The starting design is a 68-residue minibinder whose three helices all touch its target, an FRG domain-containing protein.

Target sequence: MKEVELSTIEAYLTLIKQSKEEHSQQGYAIDFLFRGQTFDHPLLPKICRLKAKGDILQVEQTLLQEFKRTNPLLIEPHRPMDDWDYLTLGQHFTLPTRLLDWSNNALTALWFATGESLVASSYSVVWILMAQEEDFAANLETMHPFDVPQTKLVRPRIIKQRINNQSGVFSVASSQELLTKQYMNEIDSYTEKLIKVKIPSTCLKQIRTDLDTLGVNAFSIFPELEGLCTYLQWRYFE

Starting binder: GVNMPPEALAALEAEVRDRLLARADELMRGNRRAYRRLLRETQRYARKLGYPVTEPEAKEVVNEVVRQ

The predicted pose of the binder on its target:
């Protein structure tokens, strides 16, 4: 797996541009996906990071069933929802799922990576995934999310505008990968497609300021009152 | 720093690693409540091992796990 250390937005964008140029000659379509982390930890879905009370797959099934049972009273969807939609909704509201969030926007991921770290970390991380067409799930109408045979990528359907404004893509782990707590970054086919970008913590404040100059901030990413308040606090206080 | 046998420290660090992963999303968003809970859980587990730690010592353990 390729690892790169860099300290500026310019270097970050240069890396992405060079990576796109290198892959443009391969004859396959490549989608660049990004995930920002304020400290170094593996690509492991939240449901795997918690201690389940019993068999994790059984707990997952029960969790989804309970989430679905109460959800129609709390959310007024534009259309009938399937289990892909319910997992997307749950992920947005921090339900433990087999999903990981990926952004189509390189600067959005960089913003997440440059957030305030409450733990003492010497660097933050941006994961760059050079996704191929074969990595995307093909038959969402006929395949249940719990039946994916290995980690696949999925573009969620639009459920509500405010829920769909932040992420473009999810990775969905397989049931076997949940049972073994398999890191996505250690799956051979994904290891070859990943770049781990390490950003020294001493650079994060300047990068965050530069992102704001480019119009990328808490409000642009979370265009609701909470995002606005987060942005105003960051902008006008030390 | 932390005063406990190497095998107890390794067990504490393993538990802290699991707890840190469990709260990674909240910690990445700067959630101070999640961070304080991580520290309390670290202290609780150290006490369970028979080697209580202070809050500053719990921070030291968390920071060391992050460096690994």
């Amino acid at each position: 797996m390729k690892e790169v250390e860099l300290s500026t937005i310019e270097a970050y964008l240069t890396l992405i541009k060079q990576s796109k140029e290198e892959h443009s000659q391969q004859g396959y379509a490549i989608d660049f996906l990004f995930r920002g982390q304020t400290f170094d930890h593996p690509l492991l879905p939240k449901i795997c990071r918690l201690k389940a009370k019993g068999d994790i797959l059984q707990v997952e099934q029960t969790l989804l069933q309970e989430f679905k049972r109460t959800n129609p009273l709390l959310i007024e969807p534009h259309r009938p929802m399937d289990d892909w939609d319910y997992l997307t909704l749950g992920q947005h509201f921090t339900l433990p799922t087999r999903l990981l969030d990926w952004s189509n926007n390189a600067l959005t991921a960089l913003w997440f990576a440059t957030g305030e770290s409450l733990v003492a970390s010497s660097y933050s991380v941006v994961w760059i995934l050079m996704a191929q067409e074969e990595d995307f799930a093909a038959n969402l109408e006929t395949m249940h999310p719990f039946d994916v045979p290995q980690t696949k990528l999925v573009r969620p359907r639009i459920i509500k505008q405010r829920i769909n404004n932040q992420s473009g893509v999810f990775s969905v782990a397989s049931s076997q990968e949940l049972l073994t707590k398999q890191y996505m970054n250690e799956i051979d086919s994904y290891t070859e497609k990943l770049i781990k970008v390490k950003i020294p913590s001493t650079c994060l404040k300047q990068i965050r300021t530069d992102l704001d100059t480019l119009g990328v901030n808490a409000f642009s990413i979370f265009p609701e009152l909470e995002g606005l308040c987060t942005y105003l606090q960051w902008r006008y206080f030390e | 720093g932390v005063n406990m046998p190497p095998e107890a420290l390794a067990a504490l660090e393993a538990e802290v690693r699991d707890r840190l992963l469990a709260r990674a999303d909240e910690l990445m968003r700067g959630n101070r409540r999640a961070y304080r809970r991580l520290l309390r859980e670290t202290q609780r587990y150290a006490r369970k091992l028979g080697y209580p730690v202070t809050e500053p010592e719990a921070k030291e353990v968390v920071n060391e796990v992050v460096r690994q």

On binder helix 1, Leu20, Leu21, Ala24 and Met28 lie along the target's Gln37–Pro42 stretch, while the binder's Asp25 pairs with target Arg35 and Arg49. Helices 2 and 3 meet the target loop spanning Glu116–Ser121. Every structure and binding effect here is a computational prediction rather than a measurement. Each mutant is built on and compared with the current lead, initially the starting design.

## Mutant 1: E15K

Problem: Binder Glu15, on helix 1, has no lasting target contact. What does reversing its charge do?

Solution: Predicted binding is essentially unchanged, and the lead stays. Lys15 finds no steady partner either, which probably explains the indifference.

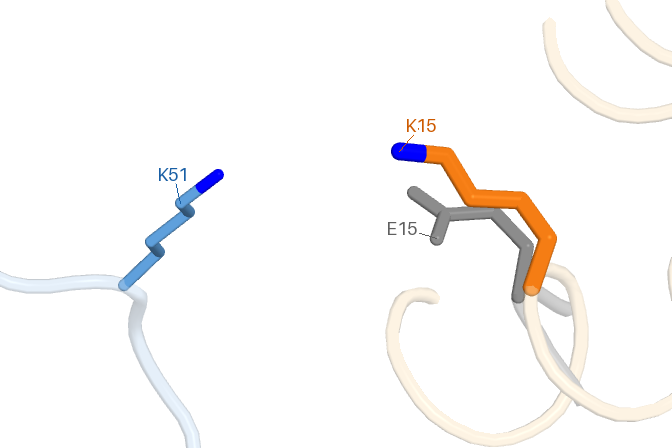
E15K is shown with target Lys51, with the old side chain gray, the new one orange and the target residue blue. Dashes in these pictures mark polar contacts in a single prediction; the description keeps to bonds found in a majority of the models.

## Mutant 2: V62A

Problem: On helix 3, binder Val62 rests against target Val119. Does trimming it matter?

Solution: The model finds binding about as likely, and valine stays. Ala62 only grazes target Val119, but new contacts may compensate: binder Glu26 pairs with target Lys46, and binder Val66 meets target Phe39.

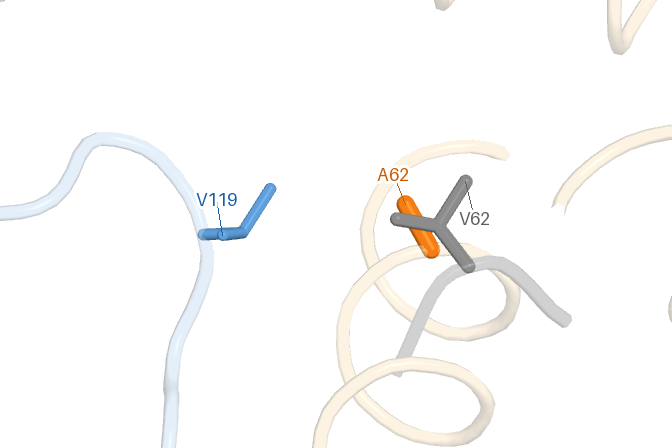
V62A is shown beside target Val119.

## Mutant 3: D18Y/D25V

Problem: On binder helix 1, Asp18 brushes target Arg49, and Asp25 forms salt bridges with target Arg35 and Arg49. What follows from replacing both acids?

Solution: The pair is predicted to impair binding severely and is discarded. No reliable pose emerges. Losing the salt bridges is a plausible cause, though neither substitution is tested alone.

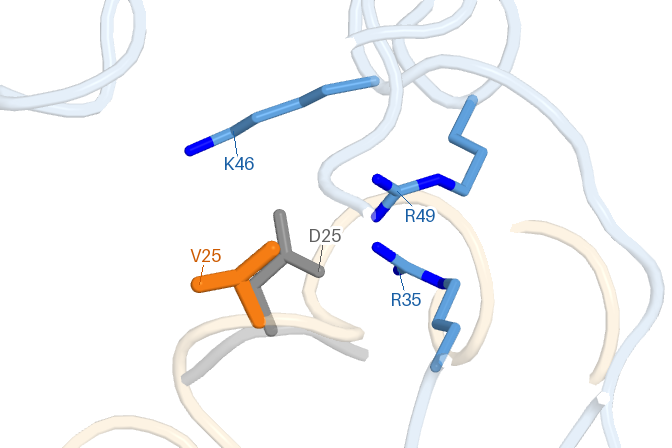
D25V is overlaid on the lead's pose with target Arg35, Lys46 and Arg49.

## Mutant 4: G30V

Problem: Binder Gly30, in the loop after helix 1, lightly touches target Glu116 and Leu118. How does valine fare here?

Solution: This mutant is far less likely to bind, by the model, and cannot be placed with confidence. Glycine stays; the turn may need its backbone freedom or small size.

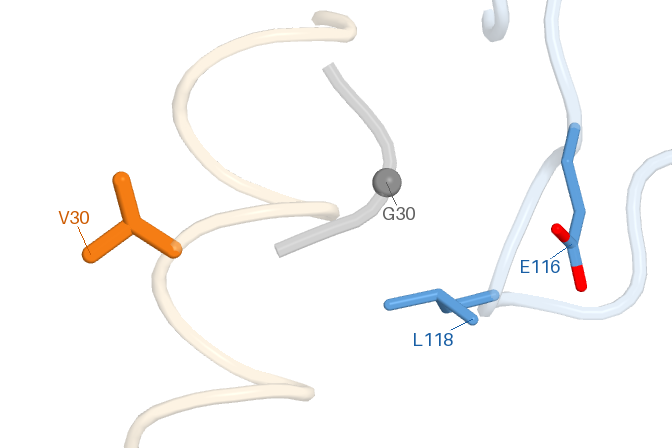
G30V is overlaid on the lead's pose with target Glu116 and Leu118.

## Mutant 5: L20Q/L21E

Problem: On helix 1, binder Leu20 lies against target Phe39. Binder Leu21 contacts target Pro42 and Arg49, with a backbone hydrogen bond to the latter. What if both become polar?

Solution: Predicted binding holds level, so the lead is retained. Gln20 only skims target Phe39 and His41, while Glu21 hydrogen-bonds to that histidine and still meets target Arg49. New salt bridges, from binder Asp18 and Glu26 to target Lys51 and Lys46 respectively, may offset the lost packing.

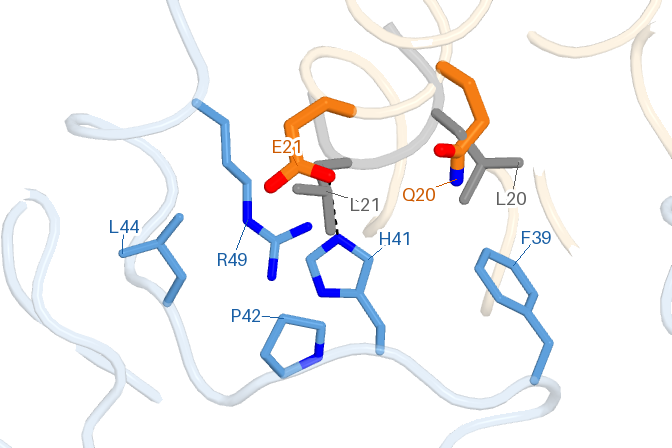
L20Q/L21E is shown among target Phe39, His41, Pro42 and Arg49.

## Mutant 6: D25Y/R29L

Problem: Binder Asp25 pairs with target Arg35 and Arg49, whereas binder Arg29, ending helix 1, has no steady partner. How do uncharged replacements fare?

Solution: Modelled binding falls sharply, no dependable pose is found, and the mutant is dropped. As in mutant 3, removing the acid facing the arginines is suspect, but R29L may contribute.

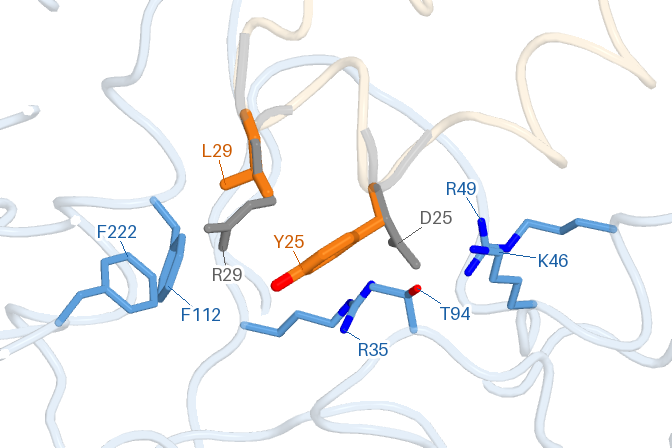
D25Y/R29L is overlaid on the lead's pose near target Arg35, Lys46, Arg49 and Phe112.

## Mutant 7: A22Q/N63F

Problem: Binder Ala22, on helix 1, grazes target Lys46, Arg49 and Leu50. Binder Asn63, on helix 3, touches target Ala120 and hydrogen-bonds to its backbone. What does enlarging both do?

Solution: The substitutions are predicted to impair binding and are not kept. Crowding is possible at either site, but the pose is too uncertain to tell.

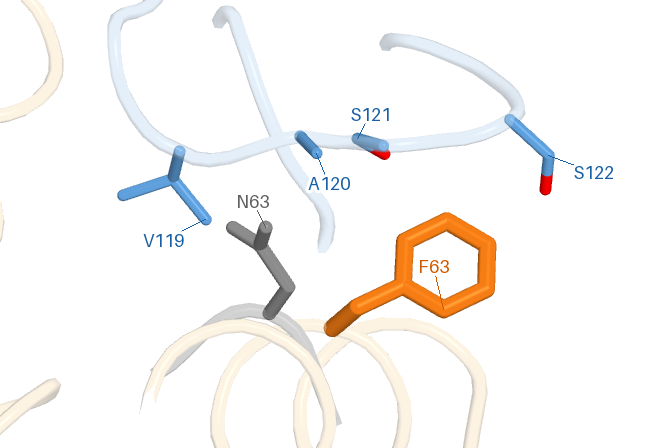
N63F is shown with target Val119, Ala120, Ser121 and Ser122.

## Mutant 8: G30F

Problem: Binder Gly30 sits at the fringe of target Glu116 and Leu118. What does an aromatic ring do there?

Solution: By the model, binding becomes much less likely, with no trustworthy pose, so glycine remains. Valine and phenylalanine differ in shape yet fare alike, suggesting that this turn needs flexibility or has little room.

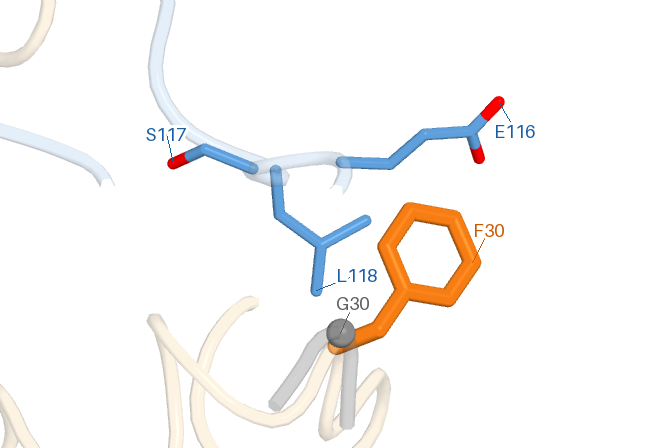
G30F is shown with target Glu116, Ser117 and Leu118.

## Mutant 9: M28D/Y35E

Problem: Binder Met28, on helix 1, nestles against target Gln37, Thr38, Phe39 and His41. Binder Tyr35, on helix 2, covers target Leu118 and Val119. What happens when both become acids?

Solution: The pair is predicted to improve binding greatly, and this mutant becomes the current lead. Asp28 hydrogen-bonds to target His41 and to both the side chain and backbone of target Thr38. Glu35 still touches target Leu118, now joined by binder Leu27. A short carboxylate probably satisfies polar groups that methionine merely covers, although the two substitutions' contributions cannot be separated.

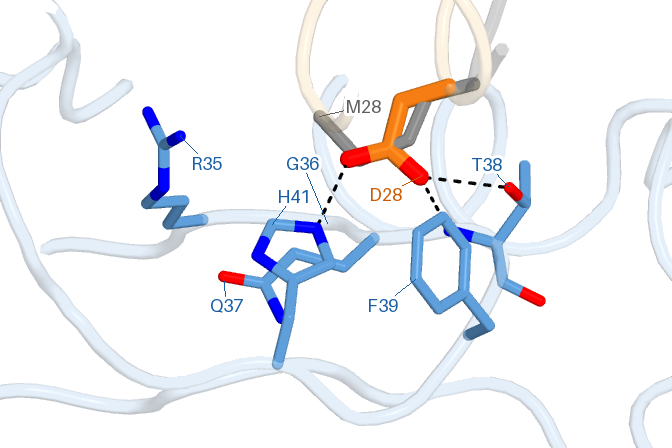
M28D is shown among target Gln37, Thr38, Phe39 and His41.

## Mutant 10: A24G/R32E

Problem: Binder Ala24, on helix 1, touches target His41. Binder Arg32, on helix 2, forms a salt bridge with target Glu116 and leans on target Leu118. What comes of removing the methyl group and reversing the charge?

Solution: A large loss of binding is predicted, leaving the lead in place. The pose is unresolved, but Glu32 could repel target Glu116, and glycine could loosen the helix.

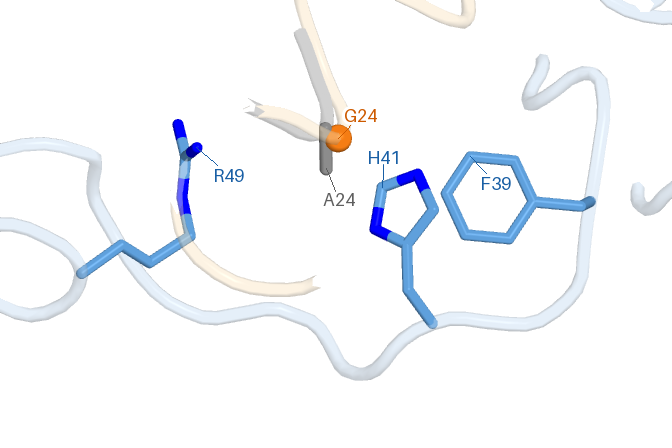
A24G is shown with target Phe39, His41 and Arg49.

## Mutant 11: L20V/D28T

Problem: Binder Leu20 contacts target Phe39, and binder Asp28 hydrogen-bonds to target Thr38 and His41. How do valine and threonine compare on helix 1?

Solution: They are predicted to impair binding strongly and are set aside. Val20 still meets target Phe39, and Thr28 keeps the bonds to target Thr38 but not His41. Binder Leu21 also loses its packing against target Pro42 and Arg49. Those losses may be responsible, as may the poor fit of beta-branched residues in helices.

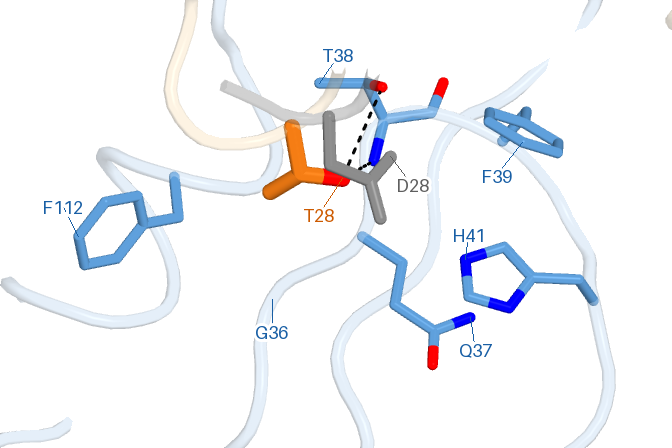
D28T is shown with target Thr38, His41 and Phe112.

## Mutant 12: R29L/E35D

Problem: Binder Arg29 lacks a stable target contact, while binder Glu35 rests on target Leu118. What if the first turns hydrophobic and the second shortens?

Solution: The model rates this mutant far less likely to bind, and the lead stands. Leu29 reaches target Phe112, and Asp35 keeps target Leu118. However, binder Asp25 trades target Arg35 for Lys46, and binder Leu27 leaves target Leu118. This rearrangement may outweigh the added contact.

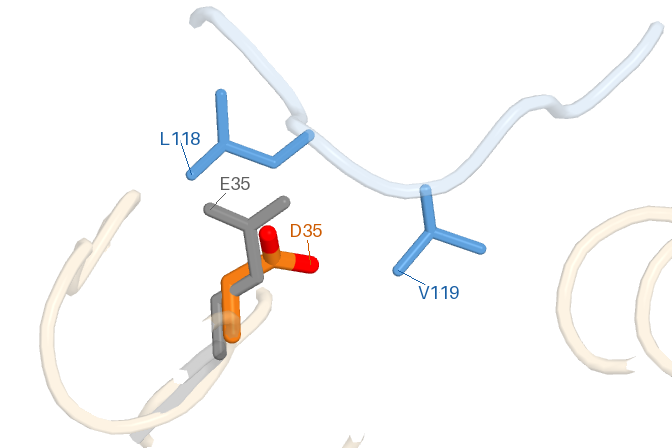
E35D is shown beside target Leu118 and Val119.

## Mutant 13: L21E/R29Y

Problem: Binder Leu21 sits against target Pro42 and Arg49; binder Arg29 has no regular partner. What do glutamate and tyrosine bring?

Solution: Predicted binding drops steeply, without a convincing pose, and neither is kept. L21E is tolerated in mutant 5, albeit in another background, so suspicion leans toward replacing Arg29. The contacts do not explain why.

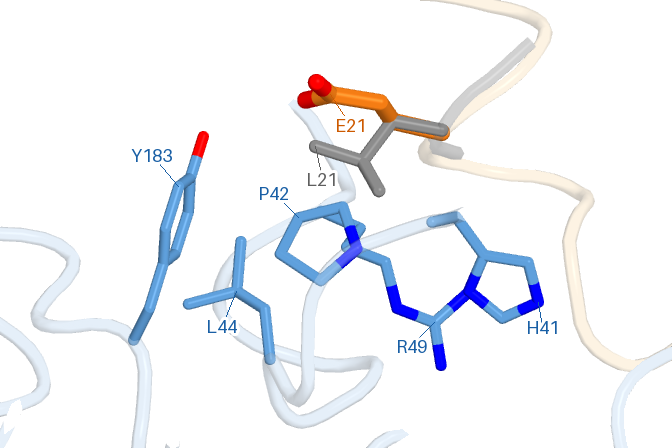
L21E is shown with target His41, Pro42 and Arg49.

## Mutant 14: N63S

Problem: Binder Asn63, on helix 3, hydrogen-bonds to the backbone of target Ala120. What does a shorter polar side chain do?

Solution: N63S is predicted to improve binding and joins the current lead. Ser63 loses the hydrogen bond and only brushes target Val119 and Ala120. Binder Leu27 gains contact with target Val119, while binder Asp28 stops packing against target His41 but keeps its hydrogen bond. Perhaps the smaller residue lets the binder settle better; the contacts give no clear answer.

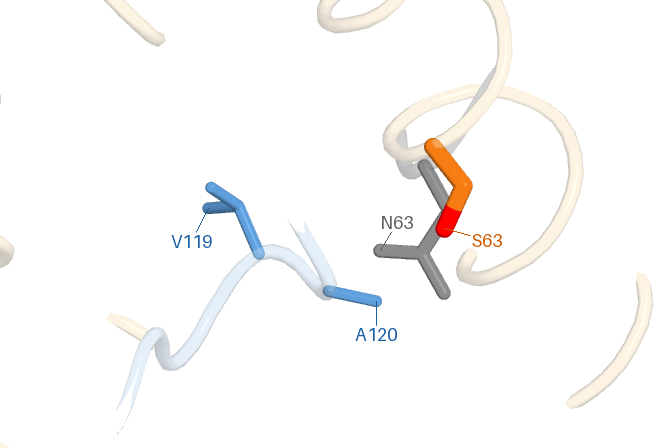
N63S is shown beside target Val119 and Ala120.

## Mutant 15: E13K

Problem: Binder Glu13, on helix 1, makes no persistent target contact. Does its charge matter?

Solution: The model sees no appreciable change in binding, so glutamate stays. Lys13 likewise engages nothing steadily, presumably because it lies outside the interface.

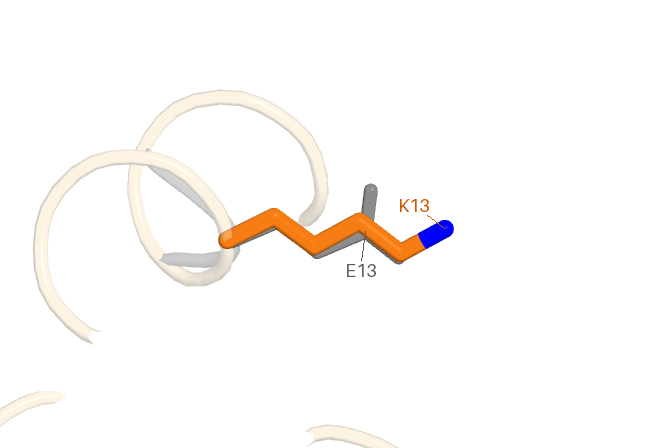
E13K is shown with no target residue close enough to draw.

## What the target favors

The best design carries M28D/Y35E/N63S. Its interface is confidently modelled, and it is predicted to bind far better than the start.

Final binder: GVNMPPEALAALEAEVRDRLLARADELDRGNRRAERRLLRETQRYARKLGYPVTEPEAKEVVSEVVRQ

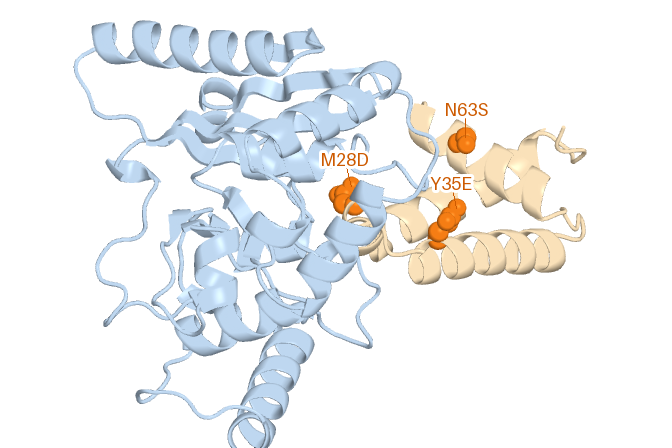
The final complex shows the target in pale blue, the binder in pale orange and the changed side chains as orange spheres.

The predictions favor a polar center on binder helix 1: Asp25 facing target Arg35 and Arg49, and Asp28 hydrogen-bonding to target Thr38 and His41. On helix 2, they favor a positive Arg32 opposite target Glu116, with Glu35 against target Leu118. These preferences are inferred from paired substitutions.

Around that center, binder Leu20, Leu21, Ala24, Leu27, Val62 and Val66 supply nonpolar packing, chiefly against target Phe39, His41, Pro42, Leu118 and Val119, though L20Q/L21E and V62A are tolerated. A small serine is preferred at binder position 63, while charge reversal at 13 or 15 matters little.

The predictions argue against bulk at binder Gly30 and, less directly, against removing the central acids or reversing the charge of binder Arg32. They also favor keeping binder Arg29: it has no steady contact, yet every mutant replacing it is predicted to bind far worse.